Shaping a nanobody against a NIPSNAP family protein

The target is a NIPSNAP family protein from Halopseudomonas, or possibly one domain of it. The site combines helices, strands and a loop, offering hydrophobic, aromatic and charged side chains.

Target sequence: MITCHVKYVIDPYQLAAFERYSRQWIGIVGRMGGVHHGYFLPSEGANNVAYCLFSFPSLADYERYRQQAAEDAECVRLVEEATALKFIVSYERSFVRPVLESL

Starting nanobody: QVQLQESGGGSVQAGGSLRLSCVASGSILSLYDVDWYRQAPGKQRELVAGISDRGRTNYGDFVKGRFTISRDNAKNTVYLQMDSLKPEDTAVYYCAASLDFMGDGPLRYWGHGTQVTVSS

Folding the sequences together gives this model.
């Protein structure tokens, strides 16, 4: 199992738009064979940094998810909206090995 | 799904002109970087011209001022004006649109191509 960790720098005046975007991606990852561990938005500290974590069985499964997302109408609409509104300023993606409690 | 359709190809004599069009369905093309590529039989696909979502243009070295890329957002269309055509410009011309998936990486979509034939 491999976990995708994404750090987002977001527009702090558009947190509501980022939250709406995030809720939809949780569902998308699930229906494309992944497990989403959630988005984490600003609470205390920096007001413009968010994170998400989601997992696939392998990097090959992650790459299949990316290809499937590119052809998915819901994903394209979400990315077009994010591009138009510019609420994601930048991102950093990394892949990590999870240590998760079973049960 | 993003679908691109090229049109405006055909046969023309050397020194002539053609105007290619690229129209998108299922998407807002003004959000995309759009490129024209060409491929002659037995050759690799090569960049002809590009226009960014902000209107910045670039051209392949072989163009030498003969071609102009432009965008009409009201018509959801990108054009390639090709002037002073040469027989070596004979190829299938493809439209490609690119969008950066924020946090998920860049994606590119291709049209089916339109034939341009330049006879001497």

Numbering is sequential along each chain, not an antibody scheme. All structures and effects on binding are computed estimates, untested by experiment. Each trial is compared with the parent, the best design so far. Changed residues always belong to the binder, and the residues they touch to the target.

1. What follows from serine in place of Ile28, leucine in place of Tyr32, threonine in place of Asp104 and serine in place of Gly105? Tyr32 and the Asp104 backbone hydrogen-bond to target Glu80 and Arg66 respectively; the others make only glancing contact. Prediction: Binding is greatly reduced, and no reliable pose emerges. Losing the tyrosine hydroxyl may contribute, but no change is isolated.

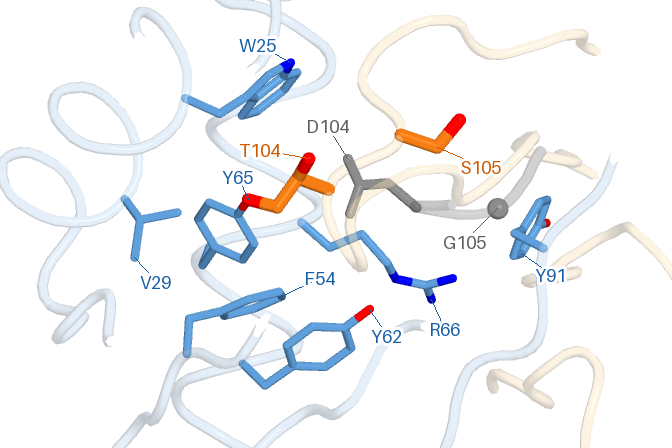
Threonine 104 and serine 105 with target Tyr62, Tyr65 and Arg66; old side chains are gray, new ones orange and target residues blue. Here and below, any dashes link polar atoms that lie close in one sampled model; only those that persist from model to model count as bonds in the text.

2. What about valine in place of Phe101, a CDR3 residue resting against target Ala69, Ala70 and Val79? Prediction: Binding is reduced, and the placement becomes uncertain. Valine is probably too short to span this hydrophobic patch.

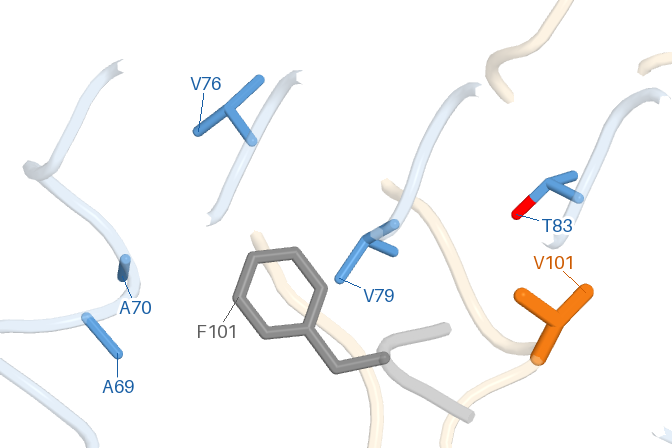
Valine 101, overlaid on the parent's pose, with target Ala69, Ala70 and Val79.

3. How does the binder fare with histidine in place of Ser27 and proline in place of Asp104? Ser27 in CDR1 grazes target Glu80, while the Asp104 backbone bonds to Arg66. Prediction: Binding is improved, and both changes carry forward. His27 hydrogen-bonds to Glu80. Pro104 keeps the Arg66 bond, adds a backbone bond to Arg93 and packs against Tyr65 and Arg66. Proline may also stiffen the loop, though either change could supply the gain.

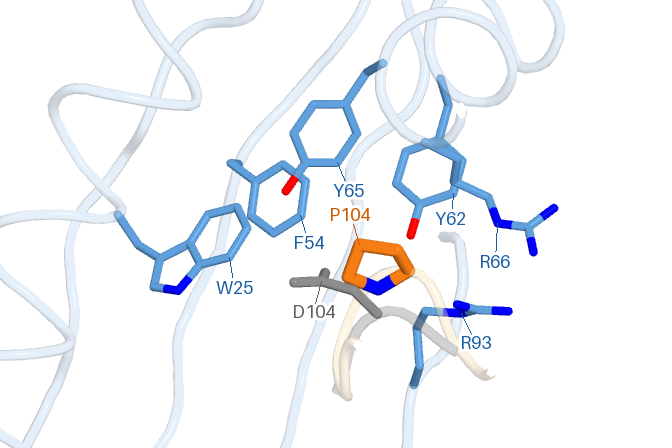
Proline 104 with target Tyr65, Arg66 and Arg93.

4. What does histidine in place of Phe101 do? The phenyl ring now covers target Ala69, Ala70, Cys75, Val76 and Val79. Prediction: The change reduces binding. His101 leaves that patch and only brushes Thr83 and Tyr91, suggesting that a smaller, polar ring suits it poorly.

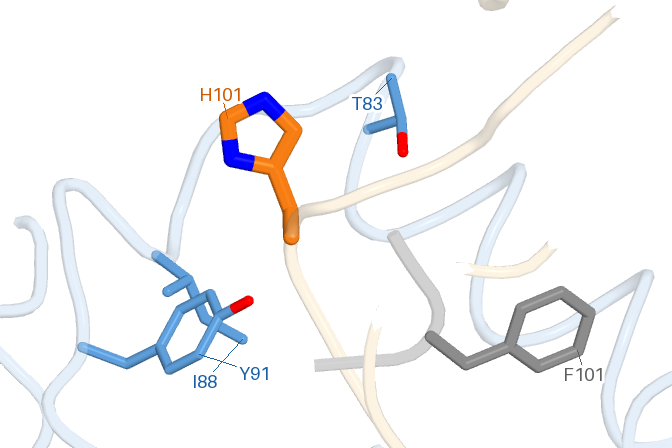
Histidine 101 with target Thr83, Ile88 and Tyr91, the parent overlaid.

5. What comes of isoleucine in place of both Leu31 and Phe101? Leu31 lies against target Glu80, Thr83 and Ala84, and Phe101 covers the hydrophobic patch. Prediction: Binding is reduced. Ile31 keeps the same partners, but Ile101 moves to Ile88 and Tyr91. Position 101 is the likelier cause, hinting that shape matters alongside hydrophobicity.

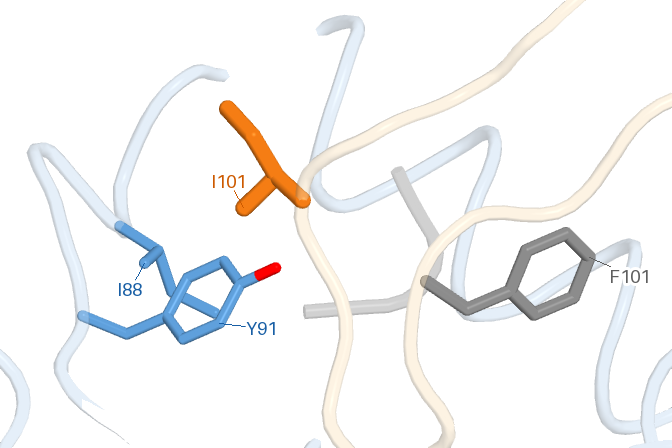
Isoleucine 101 with target Ile88 and Tyr91, the parent overlaid.

6. How does serine in place of Tyr109 fare? This CDR3 tyrosine leans on target Ala70 and hydrogen-bonds to its backbone. Prediction: A large reduction in binding follows, with no dependable pose. Serine retains a hydroxyl but probably lacks the reach for either contact.

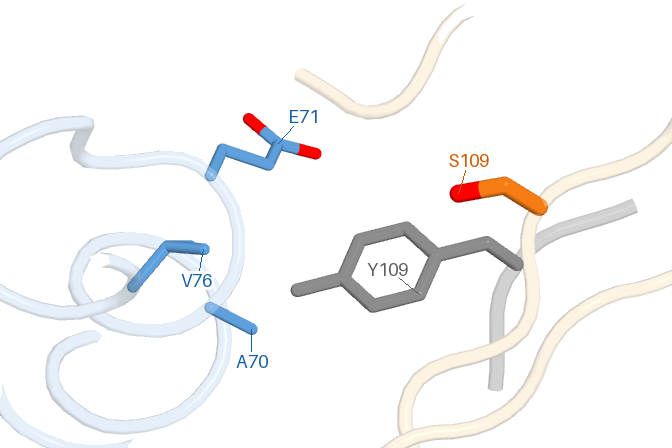
Serine 109 with target Ala70, Glu71 and Val76.

7. What happens with valine in place of Ile28, isoleucine in place of Leu99, methionine in place of Phe101 and leucine in place of Tyr109? Ile28 has no steady partner; the others touch target Val79, the hydrophobic patch and Ala70 respectively. Prediction: Binding is sharply reduced, and the model finds no convincing placement. Removing two rings that each mattered alone is a plausible cause.

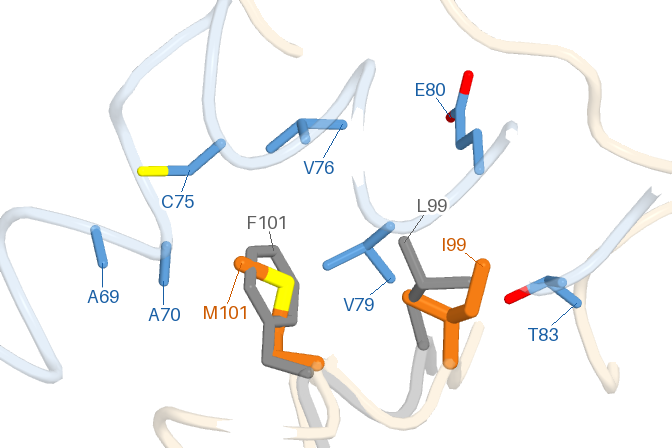
Isoleucine 99 and methionine 101 with target Ala69, Val76 and Val79.

8. What about aspartate in place of Leu31, isoleucine in place of Tyr32, tyrosine in place of Phe101 and arginine in place of Gly103? The first two contact target Glu80, Phe101 covers its patch, and the Gly103 backbone bonds to Tyr62 and Arg93. Prediction: Binding is greatly reduced, leaving the pose unresolved. Aspartate near Glu80 and arginine near Arg93 could both meet repulsion.

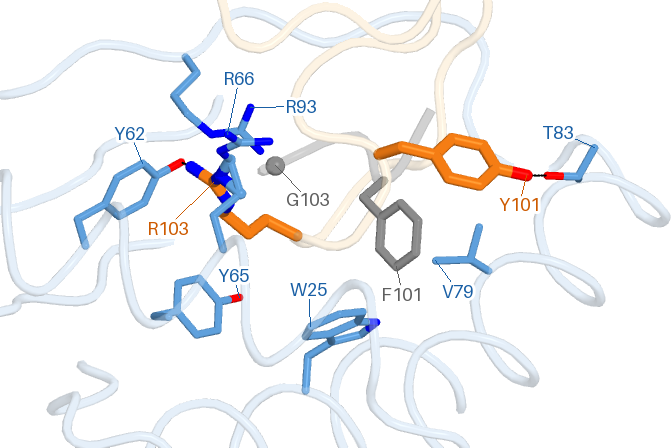
Tyrosine 101 and arginine 103 with target Tyr62, Val79 and Arg93.

9. What is the effect of aspartate in place of Met102, which nestles against target Ala82, Ile88 and Tyr91? Prediction: Binding is greatly improved, making this the new parent. Asp102 hydrogen-bonds to Tyr8 and Tyr21 and packs against both and Tyr91. Binder Phe101 also gains a backbone bond to Tyr91. The tyrosine hydroxyls likely reward a carboxylate, which accepts hydrogen bonds far better than methionine.

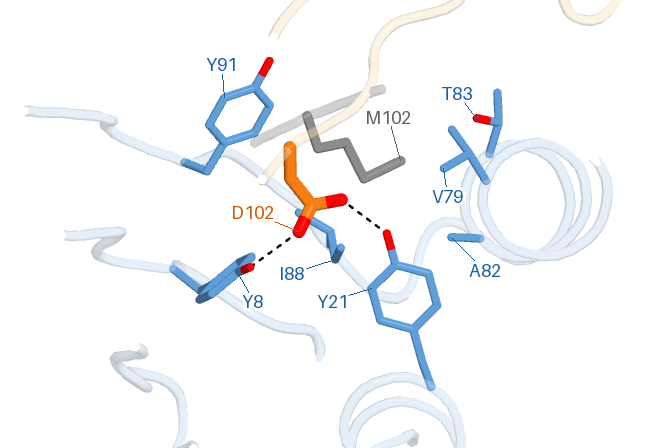
Aspartate 102 with target Tyr8, Tyr21 and Tyr91.

10. What follows from glycine in place of Ser30, lysine in place of Arg56, isoleucine in place of Leu107 and lysine in place of Arg108? Only Leu107 has steady partners, target Arg66 and Ala70. Prediction: Binding is improved, and all four changes are kept. Ile107 touches the same pair and the others remain uninvolved, so the contacts do not explain the gain.

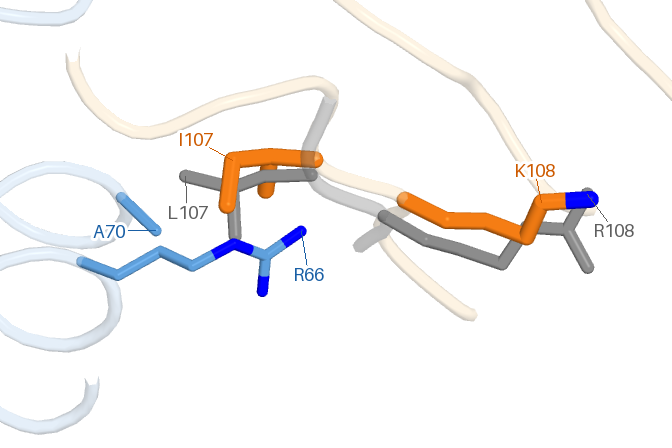
Isoleucine 107 and lysine 108 with target Arg66 and Ala70.

11. What happens with leucine in place of Asp100, tryptophan in place of Asp102, tyrosine in place of Pro106 and aspartate in place of Ile107? The aspartates bond to target tyrosines, Asp100 to Tyr91; the Pro106 backbone bonds to Arg66, which Ile107 also touches. Prediction: Binding is severely reduced, with no trustworthy pose. Stripping away both carboxylates may be responsible, though the changes cannot be separated.

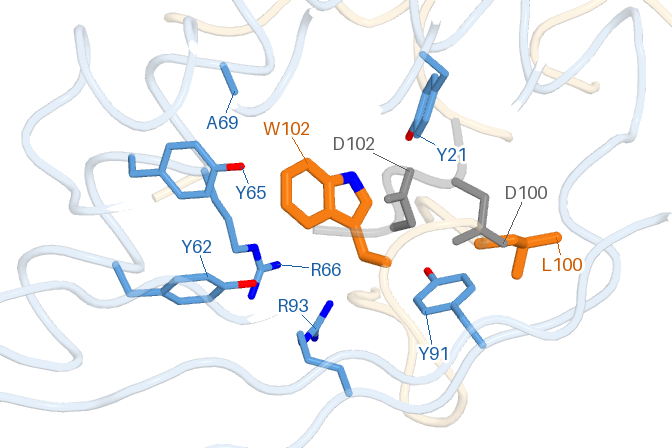
Leucine 100 and tryptophan 102 with target Tyr21, Tyr91 and Arg93.

12. What does lysine in place of Ile107 do, where isoleucine sits against target Arg66 and Ala70? Prediction: It greatly reduces binding, and no clear pose remains. Lysine probably trades compact nonpolar packing for an unwelcome positive charge beside Arg66.

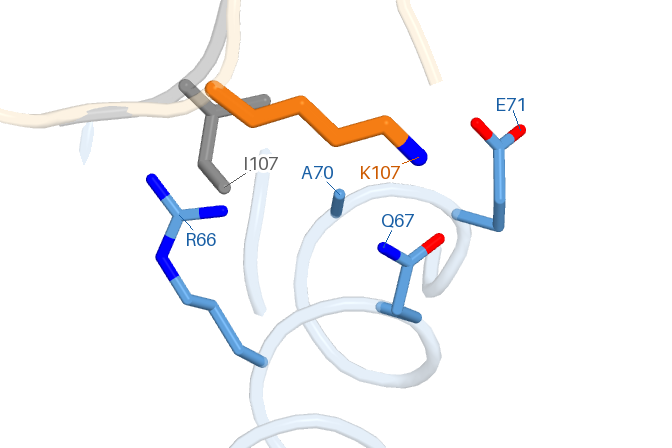
Lysine 107, overlaid on the parent's pose, with target Arg66 and Ala70.

13. How does arginine in place of Gly105 fare? The glycine skims target Tyr62, Arg66, Tyr91 and Arg93. Prediction: Binding is strongly reduced. The Arg105 backbone bonds to Arg66, but binder Phe101 loses its packing on target Trp25 and its bond to Tyr91. Glycine's smallness or flexibility may be what lets the loop seat properly.

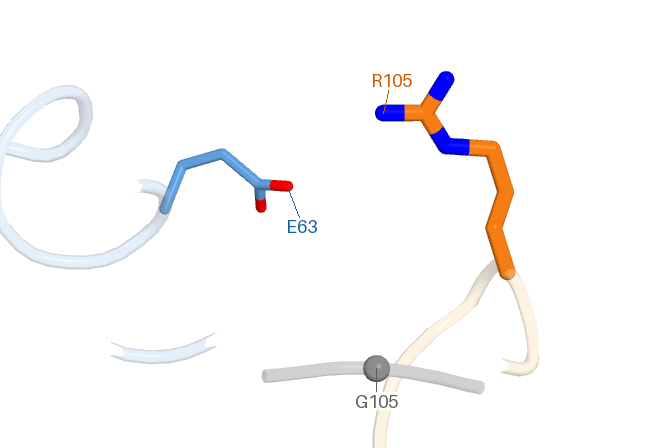
Arginine 105 with target Glu63, the parent overlaid.

14. What comes of lysine in place of His27, tyrosine in place of Asp53, leucine in place of Asp102 and phenylalanine in place of Pro104? In order, these engage target Glu80, Lys86 (a salt bridge from CDR2), the tyrosine pair, and Trp25, Tyr62, Tyr65, Arg66 and Ala69. Prediction: Binding is greatly reduced. Lys27 only grazes Glu80, Tyr53 meets Thr83, Leu102 meets Val79, and Phe104 keeps just Tyr65 and Arg66. The lost polar contacts probably outweigh the new packing.

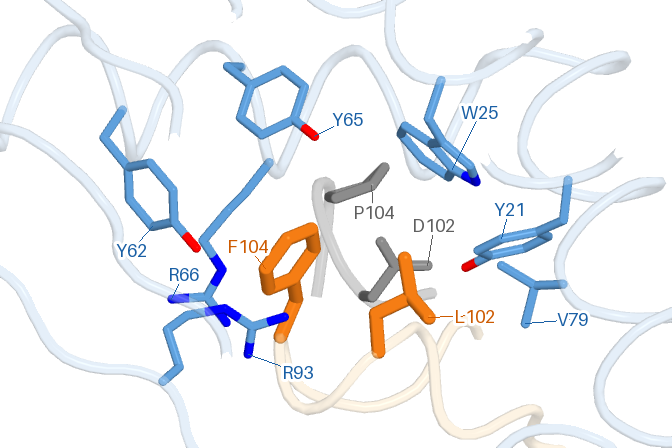
Leucine 102 and phenylalanine 104 with target Tyr65, Arg66 and Val79, the parent overlaid.

15. What about phenylalanine in place of Asp102 and valine in place of Gly105? The aspartate bonds to target Tyr8 and Tyr21, while the glycine lies lightly against Arg66 and its neighbors. Prediction: Again, binding is much reduced. Phe102 packs against Tyr21, Ala82, Ile88 and Tyr91 but cannot bond to the hydroxyls. Val105 makes a backbone bond to Arg66, yet binder Phe101 leaves target Trp25, so both changes may hurt.

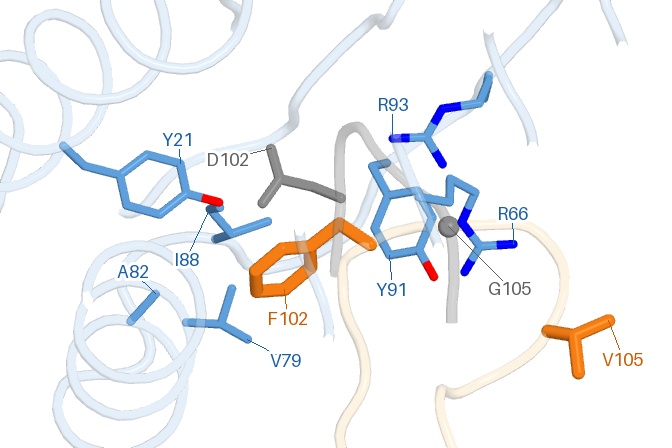
Phenylalanine 102 and valine 105 with target Tyr21, Arg66 and Tyr91.

16. What follows from serine in place of His27 and phenylalanine in place of Asp102, Pro104 and Ile107? His27 bonds to target Glu80 and Asp102 to the tyrosine pair; the others touch Arg66, Pro104 with a backbone bond. Prediction: The reduction in binding is large. All three rings find packing, Phe107 keeping Arg66 and Ala70, but the hydrogen bonds from positions 27, 102 and 104 disappear. Bulk apparently cannot replace them.

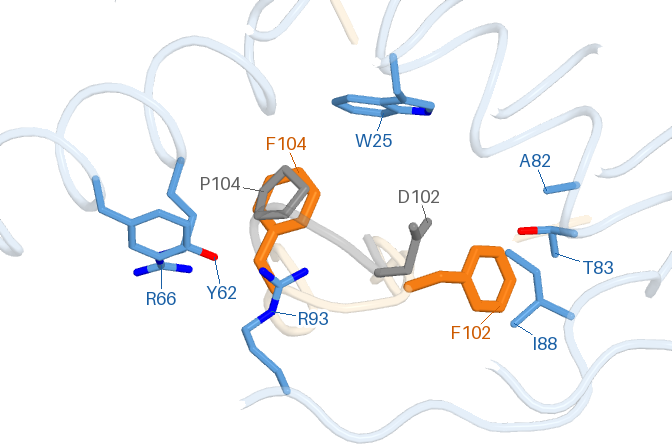
Phenylalanines 102 and 104 with target Trp25, Arg66 and Ile88.

17. What happens with valine in place of Asp102, partner to target Tyr8 and Tyr21, and glutamine in place of Gly105, which skims Arg66? Prediction: Binding is greatly reduced, and the pose shifts. Val102 packs only against Ala82, while Gln105 bonds to the Arg66 backbone and touches Ala70. Binder Asp100 loses target Tyr91, suggesting that the loop no longer seats as before.

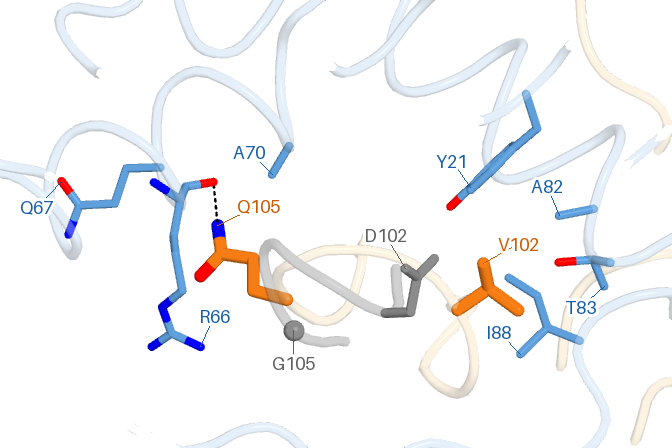
Valine 102 and glutamine 105 with target Arg66, Ala70 and Ala82, the parent overlaid.

The best design comes from trial 10, with a confidently modeled interface and predicted binding greatly improved over the start.

Final nanobody: QVQLQESGGGSVQAGGSLRLSCVASGHILGLYDVDWYRQAPGKQRELVAGISDRGKTNYGDFVKGRFTISRDNAKNTVYLQMDSLKPEDTAVYYCAASLDFDGPGPIKYWGHGTQVTVSS

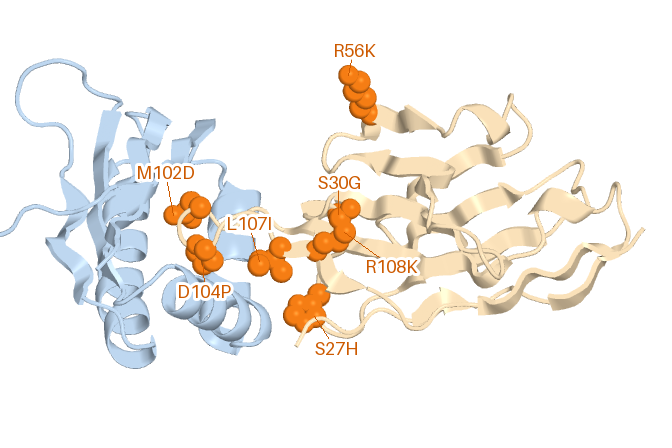
The final complex, target pale blue and binder pale orange, with side chains that differ from the start as orange spheres.

What does this target want? The predictions favor a CDR3 that combines packing with well-placed hydrogen bonds. The clearest preference is aspartate at binder position 102, facing target Tyr8 and Tyr21. Position 101 favors phenylalanine against Trp25, Cys75, Val76 and Val79, and position 109 favors tyrosine at Ala70. Glycine suits 105, and a branched nonpolar side chain suits 107.

Support is less direct for binder Asp100, Gly103 and Pro104 along target Tyr91, Arg93 and Arg66, for binder His27, Leu31 and Tyr32 around target Glu80, and for binder Asp53 opposite target Lys86, since none was changed alone. The predictions argue against smaller or polar residues at 101, hydrophobic ones at 102, bulk at 105, lysine at 107 and losing the ring at 109.